# Redesigning a minibinder for a MerR family regulator

The target is a MerR family transcriptional regulator from Actinomycetes, or possibly one domain of it.

Target sequence: MTPHGQRIGDAAATLGVATHVLRHWEDVGLLRPARLSSGHRAYDEQTIGQARMIQICQRAGLSLADIGALGASDRARRIELIERKRAELAEHLDRVRRADEFLAHIVNCTHHVISECPECSELVGDQALRPRSTR

Starting binder sequence: SREEFLERKAELERRLQTLKDSIEHDAKVIAERGGKVSKNQREDYEDAQETYAEVAAEYEALLAAA

Predicted structure:
């Protein structure tokens, strides 16, 4: 890392984000890289960190508008938005957890066929009777 | 070590791919507009090309040393 920051090509390579995407984030006000006397953008450590935060938020399912709202909103509105996204993630995690538990049971089952395992047969029978989500 | 070599190789390959995507996107936009793009867009395109050359040289040096 240099004391003057990285050029946009270096920043793109470091972040794994195409240069036109970084320009877009600047255009919509999420990044404010400094300008050198030459006019070139300088991505200092703080700006790189902000870009990584944008990436993390996007992976969590936040839109650029959501990310902008987090930066501009009072605490109560930020908490409301975050709690809504957390609830969505919790529902997804629960689905994944139940799927993993089913597969782990199958891996540990010593029977040659599922119908010979009471626990496997119960899970299959429940699902075979009708599709449904379990909360 | 072999693990360090493979990790560095993969890192440089990721950097090259990102820069290639950037260059191709900007080259397409510049061509579509007959070269009439902002100074910022042209400079970003040139920065990506320069960075690509630097990373490519590092990548080739890594392969030659293996």
């Amino acid at each position: 890392m240099t004391p003057h920051g990285q050029r946009i090509g270096d920043a793109a390579a470091t972040l794994g984000v195409a240069t036109h995407v970084l320009r877009h984030w600047e255009d919509v006000g999420l990044l404010r890289p400094a300008r050198l006397s030459s006019g070139h953008r300088a991505y200092d450590e703080q700006t790189i960190g902000q870009a990584r935060m944008i990436q993390i938020c996007q992976r969590a399912g936040l839109s650029l508008a959501d990310i902008g709202a987090l930066g501009a909103s009072d605490r109560a509105r930020r908490i409301e938005l975050i709690e809504r996204k957390r609830a969505e993630l919790a529902e997804h995690l629960d689905r994944v957890r139940r799927a993993d538990e089913f597969l782990a049971h199958i891996v540990n089952c010593t029977h040659h066929v599922i119908s010979e395992c009471p626990e496997c047969s119960e899970l299959v029978g429940d699902q075979a009777l009708r599709p449904r989500s379990t909360r | 070590s072999r693990e360090e070599f493979l990790e560095r190789k993969a890192e440089l390959e990721r950097r090259l791919q990102t820069l290639k995507d950037s260059i191709e996107h900007d080259a397409k936009v510049i061509a579509e507009r007959g070269g009439k793009v902002s100074k910022n867009q042209r400079e970003d395109y040139e920065d990506a090309q320069e960075t690509y050359a630097e990373v490519a040289a590092e990548y080739e040096a890594l392969l030659a040393a293996a």

All structures and binding changes here are computed predictions, not laboratory measurements.

1. The first mutant swaps two residues in the binder's first helix, H25E and D26Y. Binder H25 rests against target H20, and binder D26 forms a salt bridge with target R23. Relative to the starting design, which is the incumbent, is this mutant a tighter or a looser binder? Prediction: Far looser. No reliable bound arrangement emerges. Losing the ring at H20 or the charge pair with R23 could be responsible, but the swaps cannot be judged separately here.

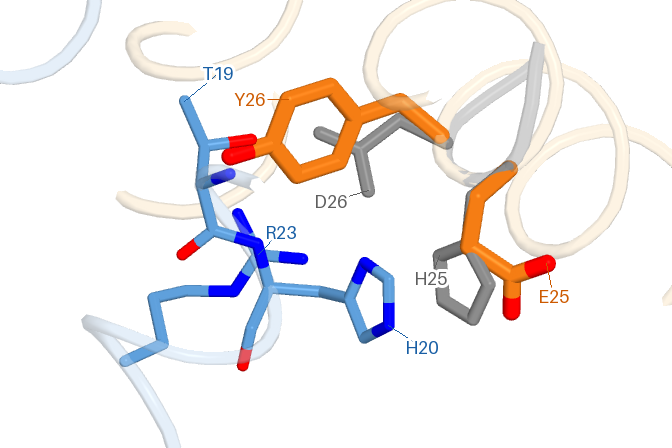
H25E and D26Y laid onto the earlier design's pose near target T19, H20 and R23, with old side chains gray, new ones orange and target residues blue. The close-ups each come from a single predicted structure, whose polar contacts are dashed; the description keeps to bonds found in a majority of the models.

2. H25N alone replaces the binder ring that meets target H20 with a small amide. Is it fair to say that this mutant outperforms the incumbent? Prediction: No, it underperforms badly and cannot be placed on the target with confidence. Asparagine can still form hydrogen bonds, so polarity alone seems insufficient, and the flat face of the ring may be what counts.

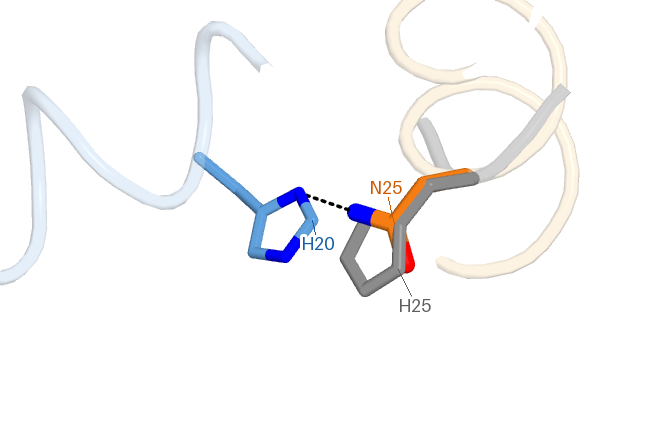
H25N beside target H20.

3. E43M changes a glutamate in the binder's second helix that lies against target H40. What is it likely to do to binding? Prediction: Likely enhance it, and this mutant becomes the incumbent. M43 keeps the contact with target H40 and reaches G39 too. Hydrogen bonds also appear from binder D47 to target H40, and from binder T51 to the side chain and backbone of target D10. The glutamate had no salt bridge, so a flexible, nonpolar side chain probably covers this patch better and costs less to remove from water.

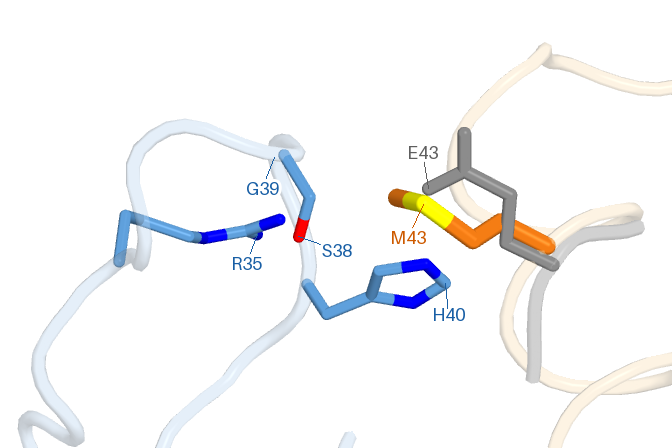
E43M with target R35, S38, G39 and H40.

4. This mutant combines R15N, S22T and E50A. Binder R15 touches target A13, binder S22 sits against target A18 and T19 and hydrogen-bonds to the T19 backbone, and binder E50 pairs with target R7. Is complex formation favored or disfavored? Prediction: Strongly disfavored, with no dependable placement of the binder. A shorter side chain at 15, crowding at 22 and a lost salt bridge at 50 are all plausible causes.

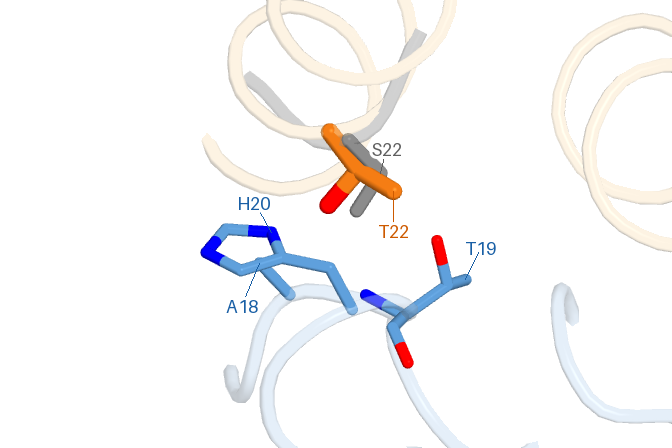
S22T laid onto the earlier design's pose, with target A18, T19 and H20.

5. V55T puts a hydroxyl in place of a methyl group in the binder's second helix, where V55 has no lasting contact with the target. Would it be a gain or a loss for binding? Prediction: A gain, and the swap is carried forward. T55 makes no lasting contact either. Elsewhere, binder R15 gains a hydrogen bond to target T14, while binder T51 loses its hydrogen bonds to target D10. These shifts do not clearly explain the improvement.

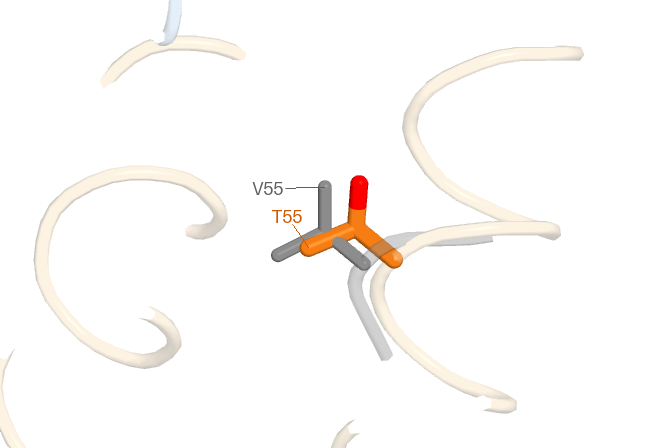
V55T, with no target residue near enough to draw.

6. R15L replaces the binder arginine that leans on target A13 and now hydrogen-bonds to target T14. Is the mutant a tighter or a looser binder than the incumbent? Prediction: Much looser, and its position on the target becomes uncertain. Leucine might seem a natural partner for alanine, but arginine's longer reach or its polar tip appears to matter here.

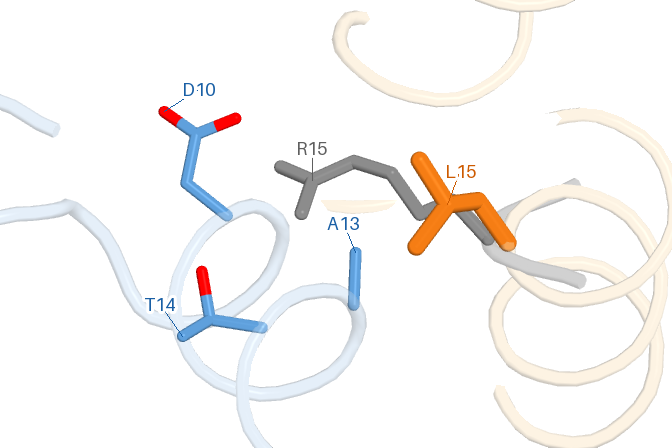
R15L with target D10, A13 and T14.

7. D21E, H25Y and T51V arrive together. Binder D21 has no persistent target contact, binder H25 meets target H20, and binder T51 lies over target G9 and D10. Does this mutant outperform the incumbent? Prediction: Yes, and all three swaps are kept. Y25 and V51 retain their predecessors' partners, and E21 makes no persistent contact. Binder E54 gains a salt bridge to target R7, while binder D47 loses its own along with its contact to target I8. The hydrogen bond from binder R15 to target T14 also goes. A broader ring at 25 or a less polar surface at 51 may improve packing, but no single swap can take the credit.

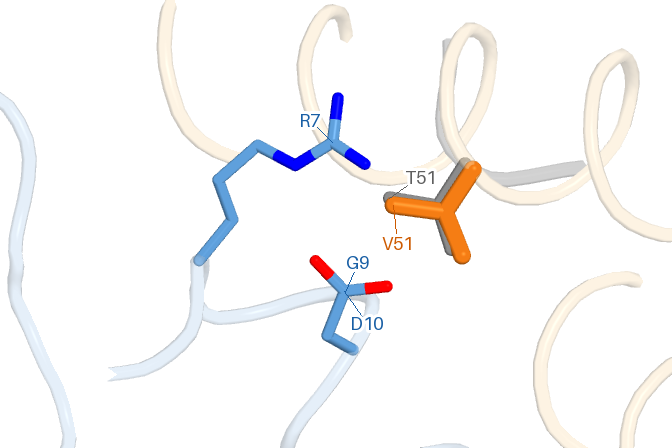
T51V with target R7, G9 and D10.

8. T18A trims a residue in the binder's first helix that nestles among target A12, G16 and V17. What is it likely to do to binding? Prediction: Likely diminish it sharply. The new alanine still touches G16 and V17 but no longer reaches A12. Hydrogen bonds from binder N40 to target R35 and from binder D47 to target H40 disappear, although D47 recovers its salt bridge with target R7. Threonine probably fills a shallow hollow for which alanine is too small.

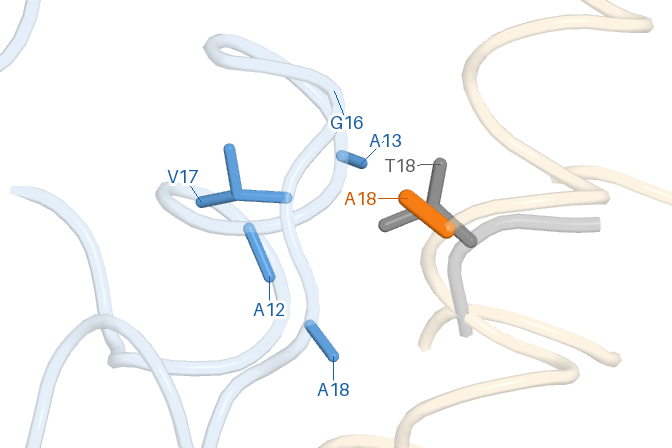
T18A with target A12, A13, G16, V17 and A18.

9. S22Y puts a large ring where binder S22 touches target T19 and hydrogen-bonds to its backbone. Does the swap favor or disfavor complex formation? Prediction: It heavily disfavors it, leaving no convincing docked structure. Serine must come close to bond with the target backbone, so there is probably no room for tyrosine.

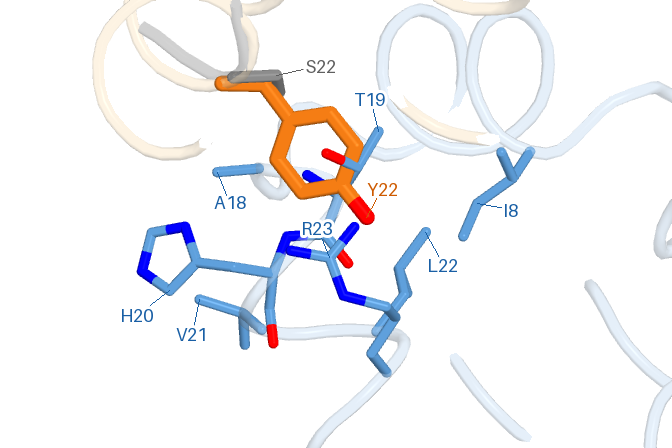
S22Y laid onto the earlier design's pose, with target I8 and A18 through R23.

10. D26L exchanges the binder aspartate that pairs with target R23 for a nonpolar residue of similar shape. Would this be a gain or a loss for binding? Prediction: A large loss. The binder has no well-defined seat on the target. Because the swap is made alone, it suggests that the negative charge facing R23 is an important anchor, which also fits the earlier mutant containing D26Y.

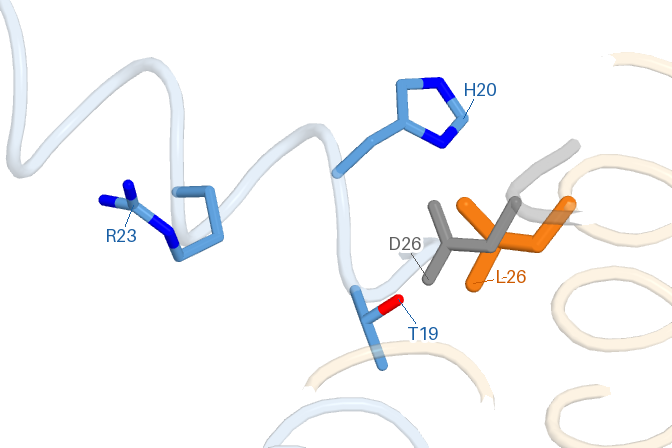
D26L with target T19, H20 and R23.

11. D44E and D47N alter the binder's second helix. Binder D44 touches target I8 and forms salt bridges with target R23 and R41, while binder D47 hydrogen-bonds to target H40. Is this mutant a tighter or a looser binder than the incumbent? Prediction: Tighter, and it takes over as incumbent. E44 keeps the aspartate's partners, and N47 leaves target H40 to lie against R7 and hydrogen-bond to the G9 backbone. Binder N40 loses its hydrogen bond to target R35, and binder E54 its salt bridge to target R7. The longer acid may reach the arginines more comfortably, or the amide may suit the backbone better, but their effects are not separated.

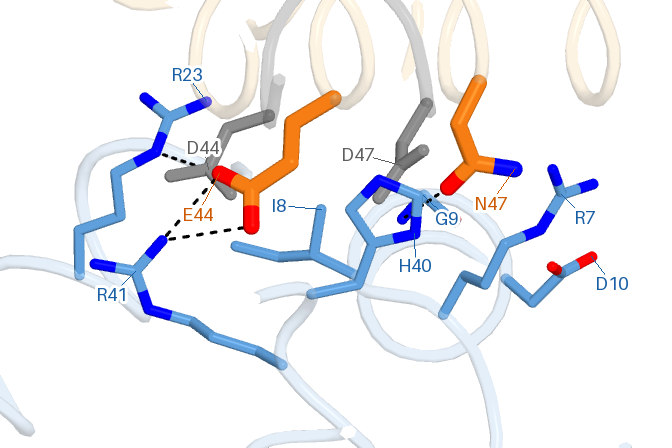
D44E and D47N with target R7, I8, G9, D10, R23, H40 and R41.

12. Y25Q removes the binder ring at target H20, and N47Y replaces the binder amide that meets target R7 and the G9 backbone. Is it fair to say that the pair outperforms the incumbent? Prediction: No, it falls far short, yielding no trustworthy complex. Glutamine may share the shortcoming of asparagine at 25, and tyrosine at 47 may be too bulky so near the target backbone. Either could be enough.

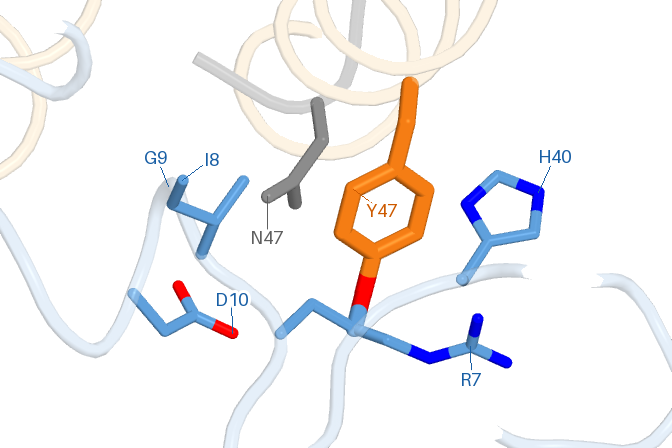
N47Y with target R7, I8, G9, D10 and H40.

13. L19F enlarges a leucine in the binder's first helix that rests on target A13. What is the likely effect on binding? Prediction: It is likely to diminish greatly, and the bound orientation is left in doubt. Both side chains are hydrophobic, so shape is the probable issue: a rigid ring may hold the binder and target helices apart.

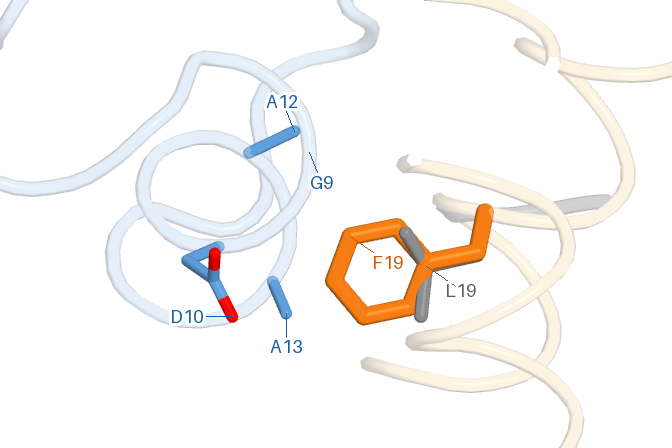
L19F laid onto the earlier design's pose, with target G9, D10, A12 and A13.

14. This mutant carries S22D, E44K and E50D. Binder S22 bonds to the backbone of target T19, binder E44 touches target I8 and bridges to R23 and R41, and binder E50 pairs with target R7. Is complex formation favored or disfavored? Prediction: Strongly disfavored, with no clear binding mode. Lysine facing the arginines is an obvious source of repulsion, although a charge in the close quarters at 22 and a shorter acid at 50 could also contribute.

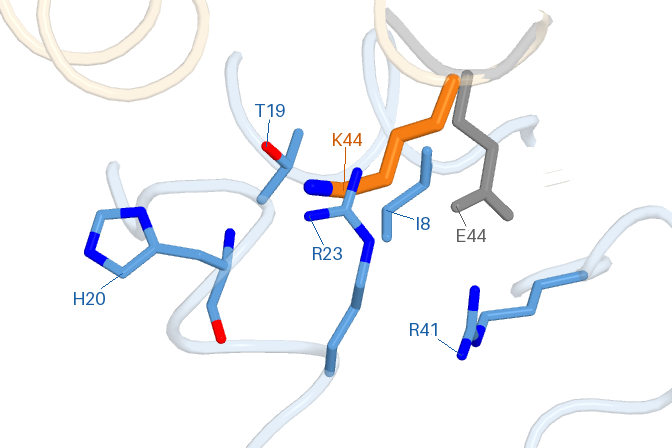
E44K laid onto the earlier design's pose, with target I8, T19, H20, R23 and R41.

15. Y25L replaces the binder tyrosine lying against target H20 with an aliphatic side chain. Would that be a gain or a loss for binding? Prediction: A large loss. L25 still touches H20, so the contacts alone do not explain the drop. Taken with H25N, the result suggests that the target histidine prefers an aromatic partner, which histidine and tyrosine both supply.

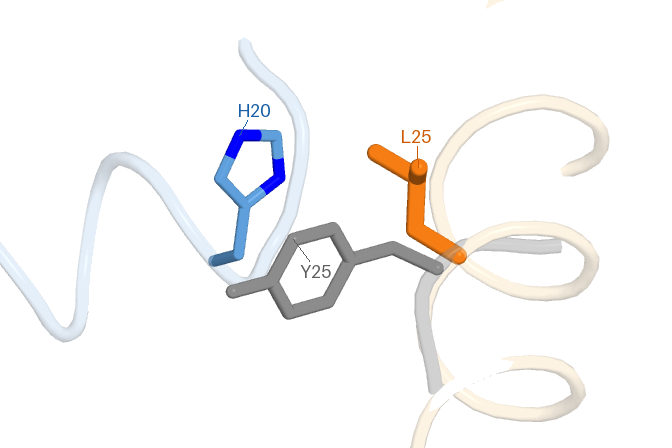
Y25L beside target H20.

16. E44I puts a branched, nonpolar residue where binder E44 contacts target I8 and pairs with target R23 and R41. Relative to the incumbent, does the mutant bind more tightly or more loosely? Prediction: Far more loosely, with no reliable fit to the target. Isoleucine could in principle sit against I8, but it offers the arginines nothing. Aspartate and glutamate are both accommodated here, so negative charge is probably the requirement.

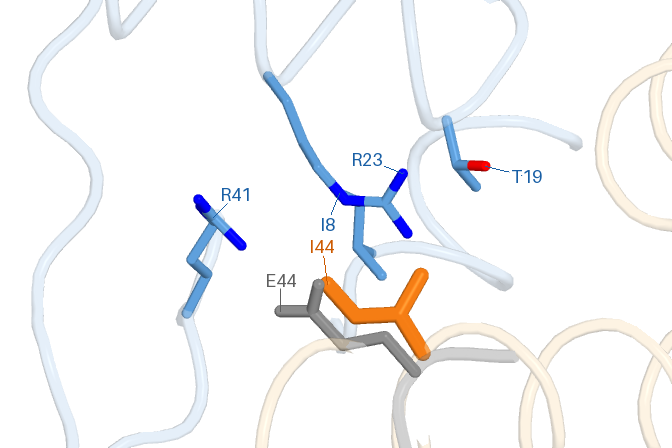
E44I laid onto the earlier design's pose, with target I8, T19, R23 and R41.

17. N40P is paired with E50A. Binder N40 now only grazes target R35, G39, H40 and R41, while binder E50 holds a salt bridge with target R7. Does this mutant outperform the incumbent? Prediction: No, it does much worse, and the complex cannot be modelled with confidence. Alanine removes the charge facing R7, and proline may disturb the early part of the second helix. E50A has only appeared alongside other swaps, so its share is uncertain.

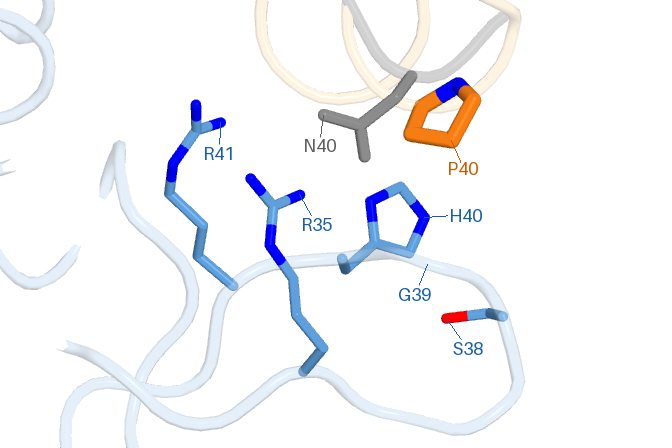
N40P with target R35, S38, G39, H40 and R41.

18. L19E, N40Q and A48R are made together. Binder L19 rests on target A13, binder N40 skims target R35 and G39 through R41, and binder A48 just brushes target G9. What are they likely to do to binding? Prediction: Likely diminish it severely, with no settled place for the binder. Glutamate brings charge to a nonpolar contact, and arginine may crowd G9. The effect of the longer amide at 40 cannot be told apart from these.

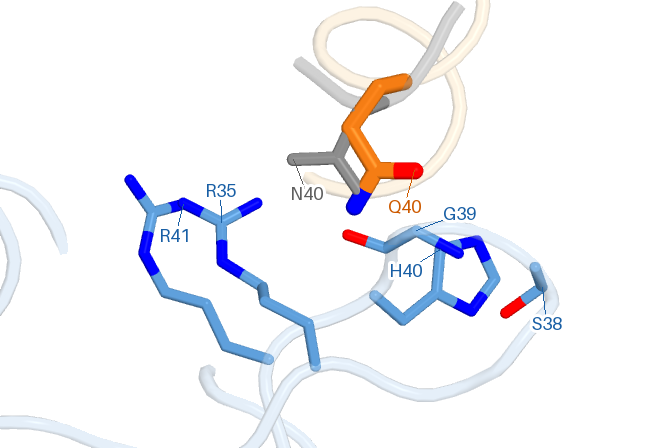
N40Q laid onto the earlier design's pose, with target R35, S38, G39, H40 and R41.

19. R15F and L19F put rings at the binder positions that meet target A13, and N40Q lengthens the binder amide in light contact with target R35 and G39 through R41. Do these swaps favor or disfavor complex formation? Prediction: They strongly disfavor it, and no credible bound structure results. L19F was already very damaging alone and may account for this, so little can be inferred about the other swaps.

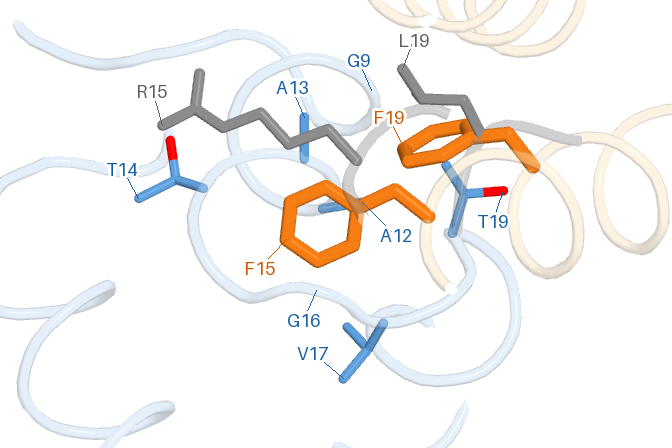
L19F and R15F with target G9, A12, A13, T14, G16, V17 and T19.

The best design overall is mutant 11, which carries D21E, H25Y, E43M, D44E, D47N, T51V and V55T. It is predicted to bind far better than the starting design, and its interface is modelled with confidence.

Final binder sequence: SREEFLERKAELERRLQTLKESIEYDAKVIAERGGKVSKNQRMEYENAQEVYAETAAEYEALLAAA

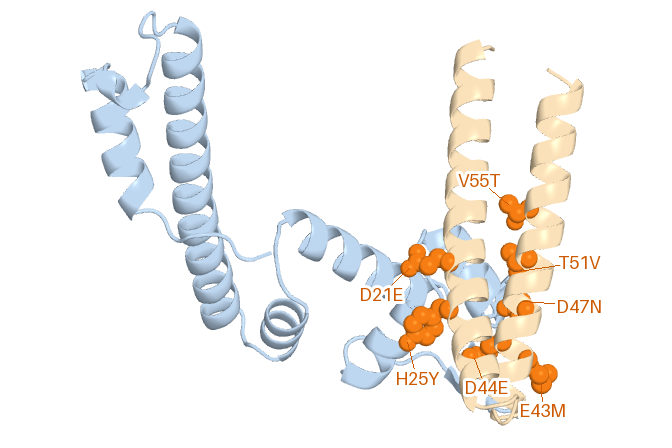
The whole final complex, with the target pale blue, the binder pale orange and the side chains that differ from the start shown as orange spheres.

The predictions favor a binder that presents acids to the target's arginines: aspartate at binder position 26 for target R23, and glutamate or aspartate at 44 for target R23 and R41. A nonpolar swap at either position is very costly by itself. Binder E50 pairs with target R7 and seems worth keeping, although it is never changed alone.

Along the binder's first helix, the predictions favor a close match of size and shape. That means arginine at 15 and leucine at 19 over target A13, threonine at 18 among target A12, G16 and V17, a small serine at 22 bonding to the target T19 backbone, and an aromatic ring at 25 against target H20. Binder E21 also touches target A18 and H20 in the final complex, but its own contribution is unknown.

On the second helix, methionine at 43 against target H40 and threonine at 55, which has no lasting target contact, each improve predicted binding alone. Asparagine at 47, bonding to the target G9 backbone, and valine at 51, over target G9 and D10, are favored as parts of combinations. The predictions argue against adding bulky rings at 19 or 22, shrinking 18, trading the arginine at 15 for leucine, giving up the ring at 25, and removing the negative charge at 26 or 44.